Side-chain swaps in a minibinder against a DUF6457 domain-containing protein

The target was a DUF6457 domain-containing protein from Dermacoccaceae, or possibly one domain of it: MTDDKPAEPTRKEQQAWLRAVCVEIGVDPDLLDAGLVLDVTKEVAHRFVRPMAPVSSYALGIAVGLAAASGGPVDQKAIADKIVGTLPPASD

The starting design was a helical minibinder of 87 residues: SPSPEEEAEIERRMRQYLSARQLALAREIARLLREGRIADAEEAVRRNRGLVTRKFVNAATVFLFLMEPSSAQVRAAHAIMRKYQIN

The predicted pose of the binder on its target:
């Protein structure tokens, strides 16, 4: 019964939706690295405080967008590492 | 490209968001995009603008990404659909 009416989007649908969001707001959907963003948010939530995870990912997006506008390849991982580098060590 | 089985599943799930006529239009847009026929896709949208609601544009854009036209093609189609969008 429940399998005939899925309540949640599939991972492919989630990715397609996110790419559609990018198109709607004028962002190149190939620029958005969702996996990198999720990695950063996990580090921030674990090593600092959960509410700053979405805010830091927003800062990451701004920095990536500014770098992309300057032309050339964008090292999104390097930008993400700068954010993570500000965090205190993980605590138990 | 999705296999025929994957396309059927995509279409089944999209019927939650799209009427049968809206899904038929989205399929036609997807086909025309894969054939590189952007001007024909615009004409299809224009001829069917009564179906082109905000909800249609949102759902059809997701559908197009699932059907794997290039990002550039989907962006072009999105711009066309927005041009003819009704409330």
């Amino acid at each position: 019964m429940t399998d005939d009416k899925p309540a949640e989007p599939t991972r492919k649908e989630q990715q397609a939706w996110l790419r559609a969001v990018c198109v709607e707001i004028g962002v190149d959907p190939d620029l958005l690295d969702a996996g990198l963003v999720l990695d950063v948010t996990k580090e921030v939530a674990h090593r600092f405080v959960r509410p700053m995870a979405p805010v830091s990912s927003y800062a990451l997006g701004i920095a990536v967008g500014l770098a992309a506008a300057s032309g050339g390849p964008v090292d999104q991982k390097a930008i993400a590492d700068k954010i993570v580098g500000t965090l205190p060590p993980a605590s138990d | 490209s999705p296999s025929p089985e994957e396309e059927a599943e995509i279409e089944r799930r999209m019927r939650q968001y799209l009427s049968a006529r809206q899904l038929a239009l989205a399929r036609e847009i997807a086909r025309l995009l894969r054939e590189g026929r952007i001007a024909d896709a615009e004409e299809a949208v224009r001829r069917n603008r009564g179906l082109v609601t905000r909800k249609f544009v949102n759902a059809a854009t997701v559908f197009l990404f699932l059907m794997e036209p290039s990002s550039a093609q989907v962006r072009a189609a999105h711009a066309i659909m927005r041009k003819y969008q009704i409330n």

Every structure and outcome here came from a structure prediction model, so real binding may differ.

The site was a mostly helical stretch of the target, with a nonpolar middle and charged edges. Binder helix 4 laid T61, V62, F65 and L66 across the middle, around target A16, W17, A20 and V23. On one side, binder helix 1 paired with target K12 and E13. On the other, helix 5 reached target R19, E24, P29 and D30. Each step began from the best design so far, which we'll call the parent sequence.

The first step, R13→K/F65→Y/S71→Y, ranked worse. Binder R13 had bonded to the target's E13 and E8 backbone, F65 had covered the nonpolar middle, and S71 had hydrogen-bonded to target R19 and D30. The variant could not be placed reliably on the target, and no single swap could be blamed.

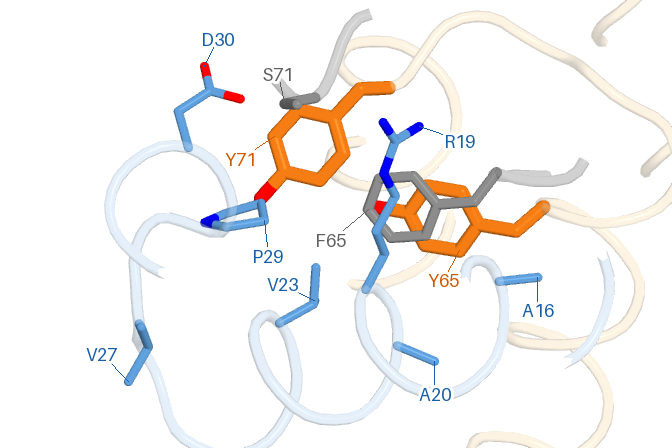
F65→Y and S71→Y near target R19, V23, P29 and D30, with old side chains in gray, new ones in orange and target residues in blue. Dashes in these pictures mark polar contacts in a single prediction; some don't hold up in repeat predictions, and the text doesn't count them.

Next came E6→F in helix 1, which scored below the parent sequence. The glutamate had formed a salt bridge with target K12, and with phenylalanine the binding arrangement became uncertain. An uncharged ring was probably a poor substitute for that charge pair.

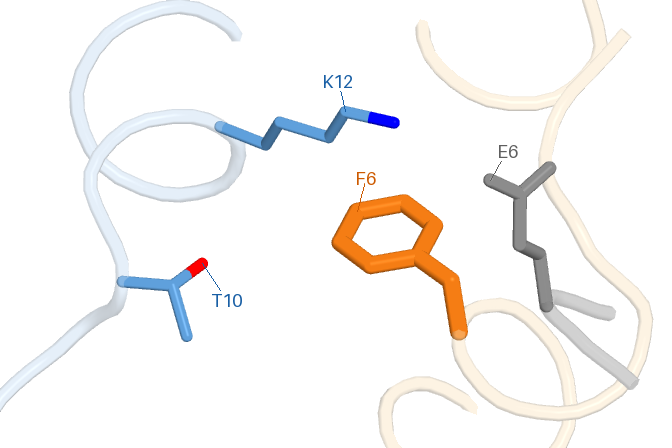
E6→F beside target T10 and K12, with the variant overlaid on the earlier design's pose.

With H78→M in helix 5, the design was predicted to bind far more weakly. Histidine had rested against target V23 while hydrogen-bonding to E24, and the variant gave no dependable complex. Methionine offers nonpolar surface but cannot donate that hydrogen bond, and it replaces a compact ring with a flexible chain. Either difference may have mattered.

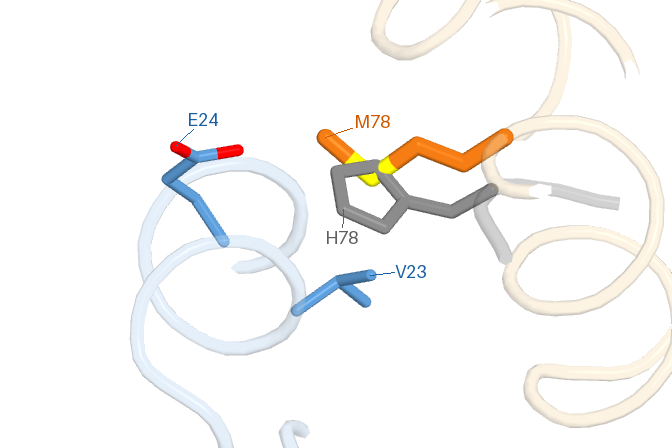
H78→M beside target V23 and E24.

F63→Y in helix 4 ranked about the same and was not kept. Neither ring made lasting contact with the target, so the added hydroxyl apparently had little to influence.

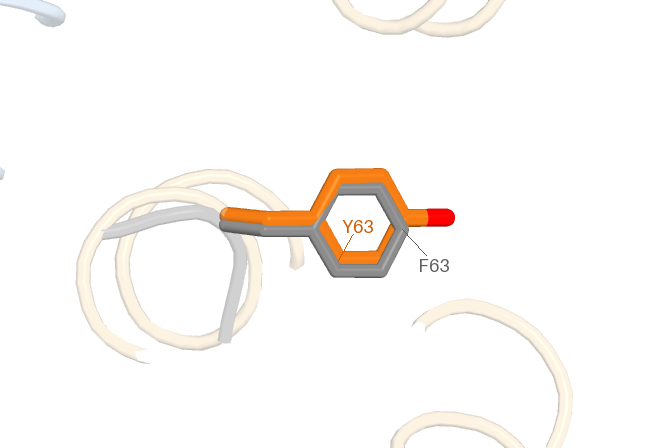
F63→Y, with no target residue near enough to draw.

The pair R13→M/T61→M, in helices 1 and 4, ranked far worse. Methionine could not reproduce the arginine's salt bridge to target E13 or its hydrogen bond to the E8 backbone. At binder position 61, a longer chain replaced the threonine that had sat against target A20. Lost polar bonds and crowding were both plausible, but the model could not position this variant with confidence.

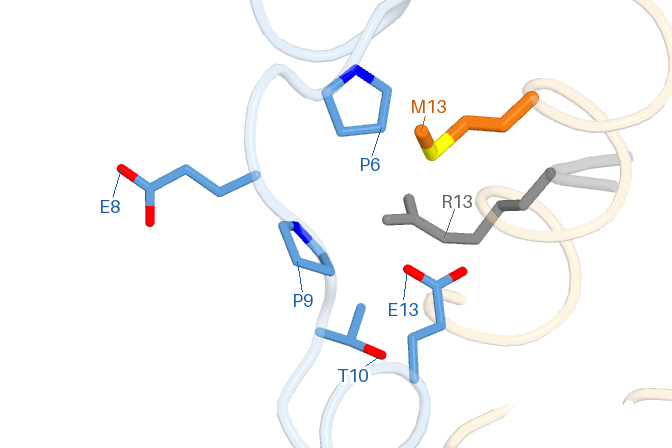
R13→M near target E8, P9 and E13, with the variant overlaid on the earlier design's pose.

Then A59→W/R82→K scored above the starting design and became the parent sequence. In helix 4, alanine had made no steady contact, whereas tryptophan reached target W17. In helix 5, lysine preserved the arginine's salt bridge to target E24. The new aromatic packing was the likelier source of the gain, although the swaps were never tested apart.

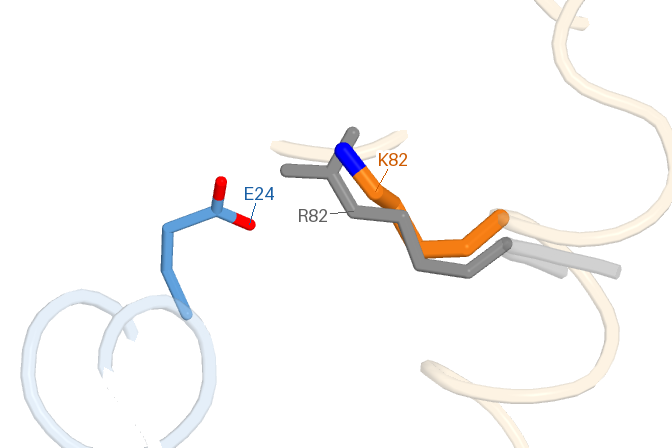
R82→K beside target E24.

R75→D in helix 5 was expected to give a weaker binder. Arginine had leaned on target V23, while the shorter aspartate found no regular partner, and binder S71 also lost its hydrogen bond to target R19. A negative charge was probably unwelcome so near target D28 and D30.

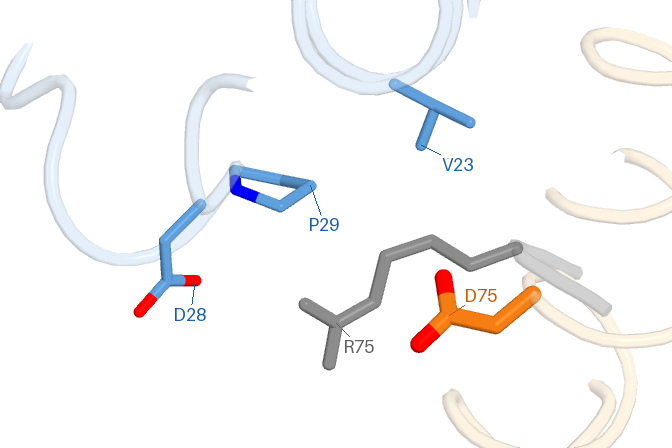
R75→D near target V23, D28 and P29.

L66→W in helix 4 ranked worse. Leucine had fitted against target K12, E13 and A16, and with tryptophan no convincing arrangement emerged. Lysine and glutamate have carbon stems that a leucine can rest on, and the space beside them may have been too tight for a double ring.

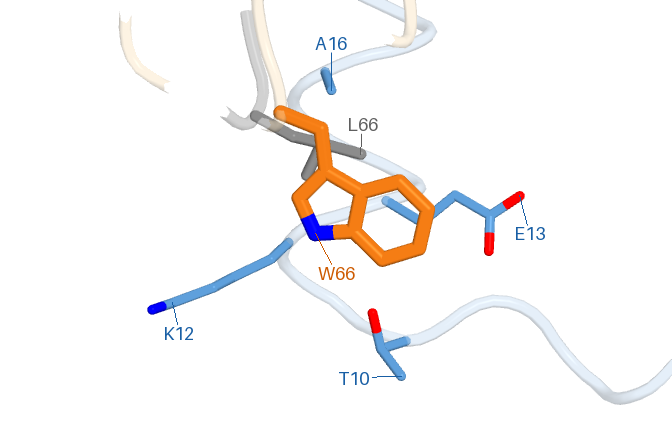
L66→W among target K12, E13 and A16.

The step Y17→H/S71→V came out roughly level with the parent sequence, which stayed in place. Binder position 17, in helix 1, had no stable contact before or after. At 71, valine gave up the serine's hydrogen bonds to target R19 and D30 and touched P29 instead, so nonpolar packing may have offset the loss.

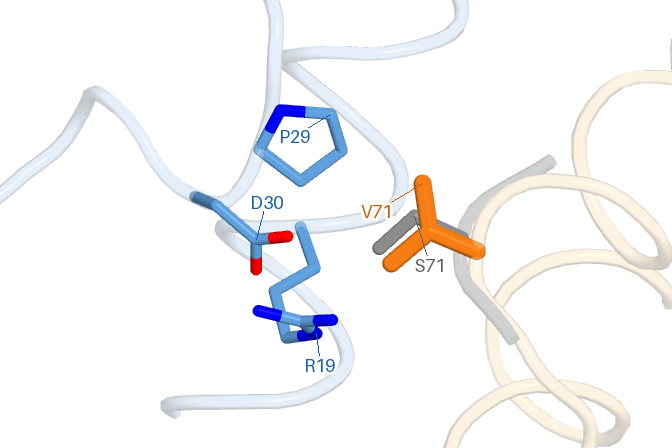
S71→V near target R19, P29 and D30.

Q16→Y in helix 1 also made little difference and was set aside. Glutamine had only grazed target P6 and A7, while tyrosine settled against P6. Binder R13 gained a hydrogen bond to the target's A7 backbone, and binder R75 a salt bridge to target D28. Extra contacts, then, did not guarantee a better design.

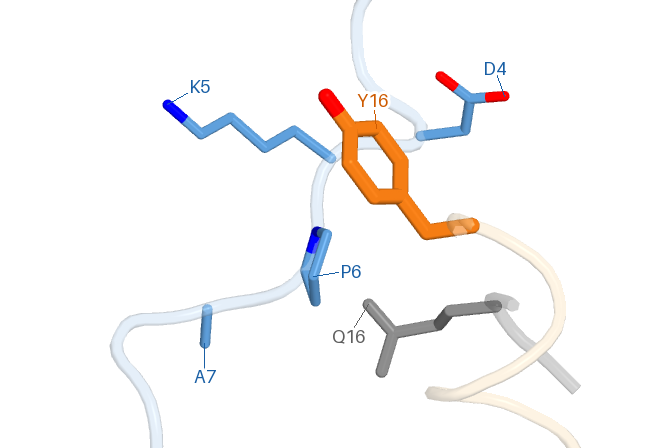
Q16→Y near target K5, P6 and A7.

At the same position, Q16→P was predicted to bind more tightly and was carried forward. Proline met target P6, but so had tyrosine, so that contact alone did not explain the gain. Proline restricts the backbone and often bends a helix, and it may have reshaped this part of the binder favorably.

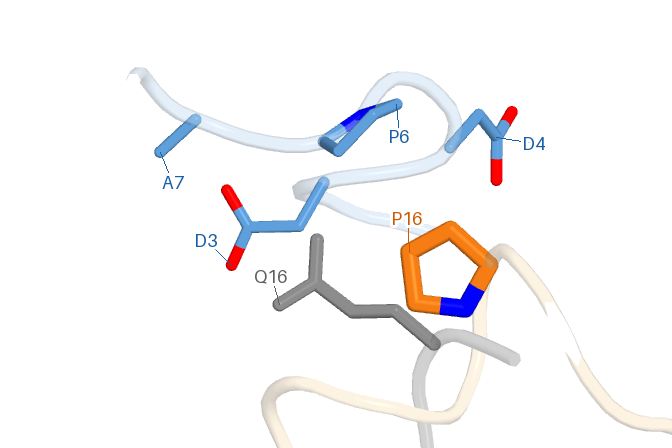
Q16→P near target D4, P6 and A7.

Next door, Y17→I scored below the new parent sequence. By now the binder's tyrosine lay against target P6. Isoleucine lost that contact, and binder P16 came away from P6 too, although binder R75 picked up target D28 and P29. Perhaps, with proline beside it, the broad ring supported this end of the target better than a short, branched chain could.

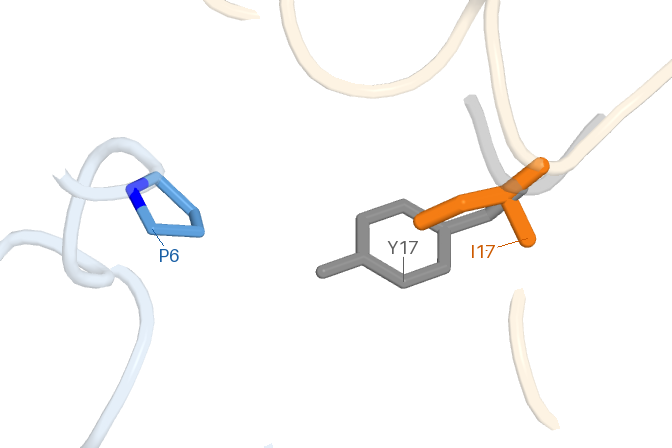
Y17→I beside target P6.

Back in helix 5, S71→K ranked worse. In place of the serine's hydrogen bonds to target R19 and D30, lysine made salt bridges to D28 and D30 and lay along P29 and D30. But binder F65 lost target P29, and binder R75 lost target V23. The long side chain seemed to satisfy the acids at its neighbors' expense.

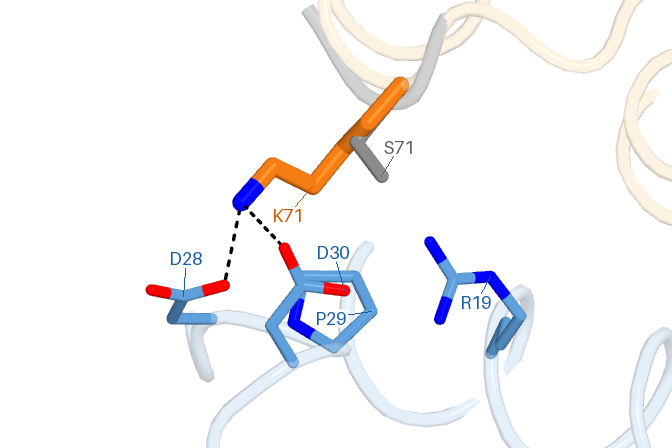
S71→K among target R19, D28, P29 and D30.

N58→F in helix 4 was expected to make a stronger binder, and it joined the parent sequence. Asparagine had merely brushed target A20 and E24, whereas phenylalanine covered W17, A20 and V21. Binder V62 also gained target A20, and binder R75 shifted from target V23 to D28 and P29. Meanwhile, binder H78 and K82 lost their polar bonds to target E24. Burying the nonpolar patch apparently outweighed those losses.

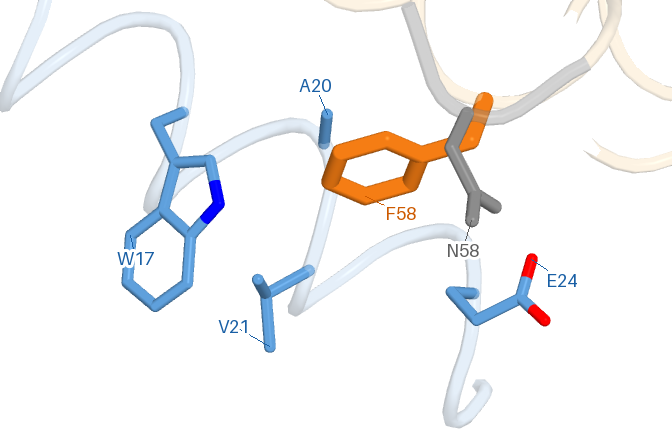
N58→F near target W17, A20, V21 and E24.

Changing that residue again, F58→R, gave a design predicted to bind more weakly, so phenylalanine stayed. Arginine formed a salt bridge to target E24 but surrendered the packing against W17, A20 and V21. This supported the idea that nonpolar coverage was worth more here than a charge pair, which has to compete with water.

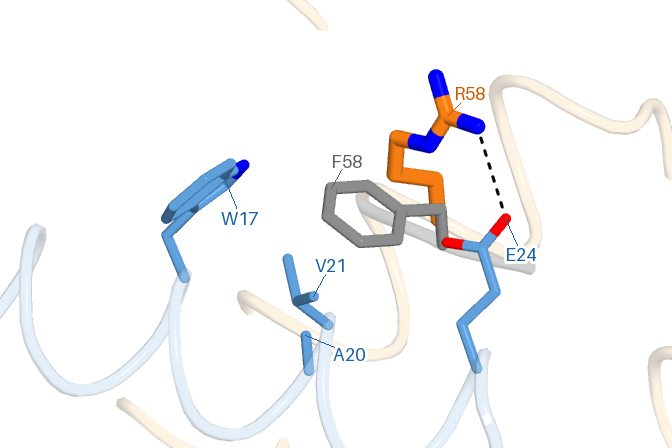
F58→R near target W17, A20, V21 and E24.

The step R21→E/A41→L/P69→L ranked better, and all three swaps were kept. They sat in helix 2, helix 3 and the loop before helix 5, and none engaged the target steadily before or after. Contacts therefore did not explain the result. An effect on the binder's own fold or charge was possible, with no way to credit one swap.

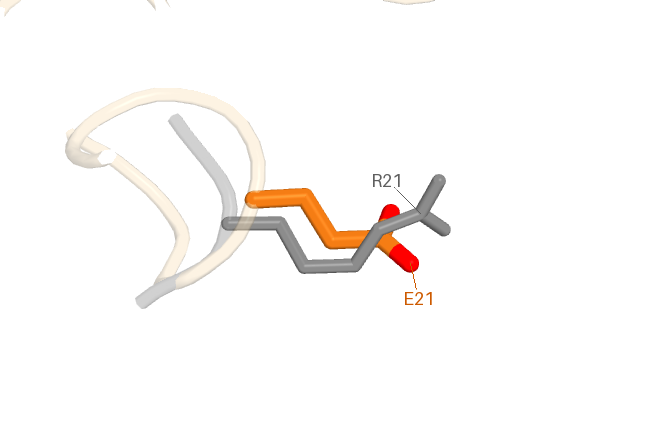
R21→E, with no target residue within drawing range.

R75→Q scored about level with the parent sequence and was not adopted. The arginine's salt bridge to target D28 gave way to glutamine packing against V23 and P29. Taken with the earlier aspartate, this suggested that a positive charge was optional here, while a short, acidic side chain was unfavorable.

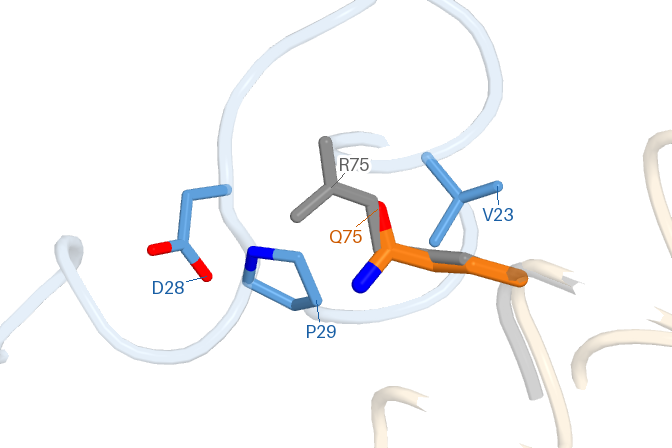
R75→Q near target V23, D28 and P29.

N87→Q, at the binder's C-terminus, left the ranking essentially unchanged, and asparagine remained. Neither amide had a persistent partner on the target, which fitted the lack of effect.

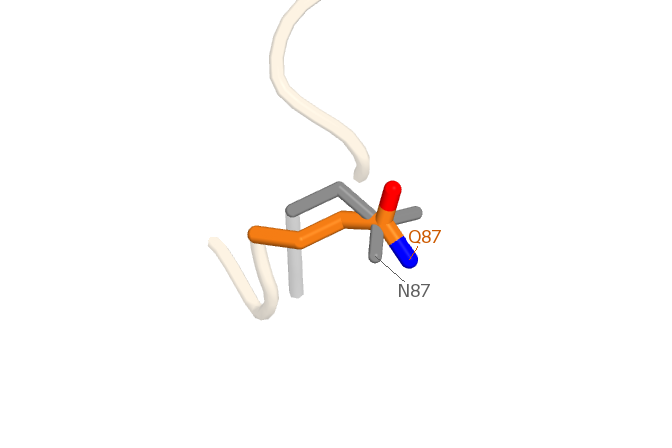
N87→Q, with no target residue close enough to show.

S71→T ranked about even with the parent sequence, so serine was retained. Threonine kept the hydrogen bonds to target R19 and D30 and added contact with P29, but binder F65 lost target P29 and binder R75 lost its bridge to target D28. The gain and the losses may have cancelled.

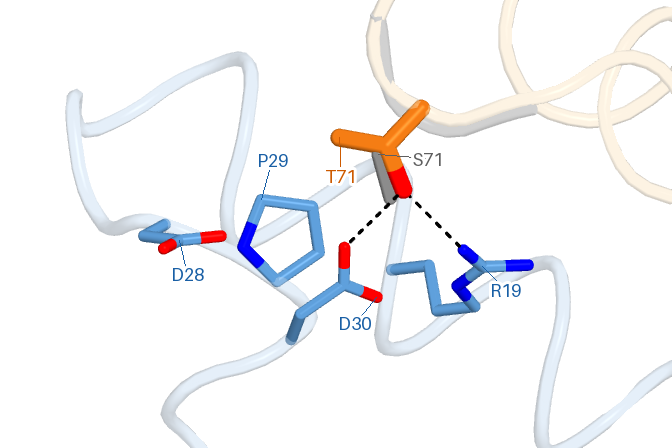
S71→T among target R19, D28, P29 and D30.

The best design overall carried Q16→P/R21→E/A41→L/N58→F/A59→W/P69→L/R82→K and ranked far better than the start, with a confidently predicted interface. Its sequence was: SPSPEEEAEIERRMRPYLSAEQLALAREIARLLREGRIADLEEAVRRNRGLVTRKFVFWATVFLFLMELSSAQVRAAHAIMKKYQIN

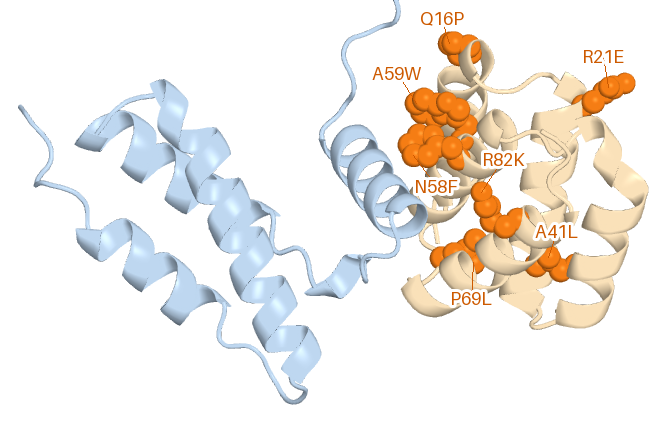
The final complex, with the target in pale blue, the binder in pale orange and side chains that differ from the start as orange spheres.

So what did this target want from a binder? The predictions favored a broad nonpolar face on helix 4. Binder F58 covered target W17, A20 and V21, with binder W59 also against W17, while binder T61, V62, F65 and L66 filled out the surface around target A16, A20 and V23. Position 58 did best with an aromatic ring, and position 66 did better with leucine than with tryptophan.

Around that face, the favored design kept binder R13 for target E13 and the E8 backbone, and binder H78 against target V23. Position 71 suited a small residue near target R19 and D30, and position 75 accepted arginine or glutamine. In helix 1, the predictions also preferred glutamate at 6, proline at 16 and tyrosine beside that proline, although none was among the final design's steady contacts.

The predictions argued against phenylalanine at binder position 6, isoleucine at 17, arginine at 58, extra bulk at 66, lysine at 71, aspartate at 75 and especially methionine at 78. Replacing R13 fared poorly too, though only ever alongside other swaps. And at both 58 and 71, a new salt bridge that cost existing nonpolar packing was predicted to weaken binding.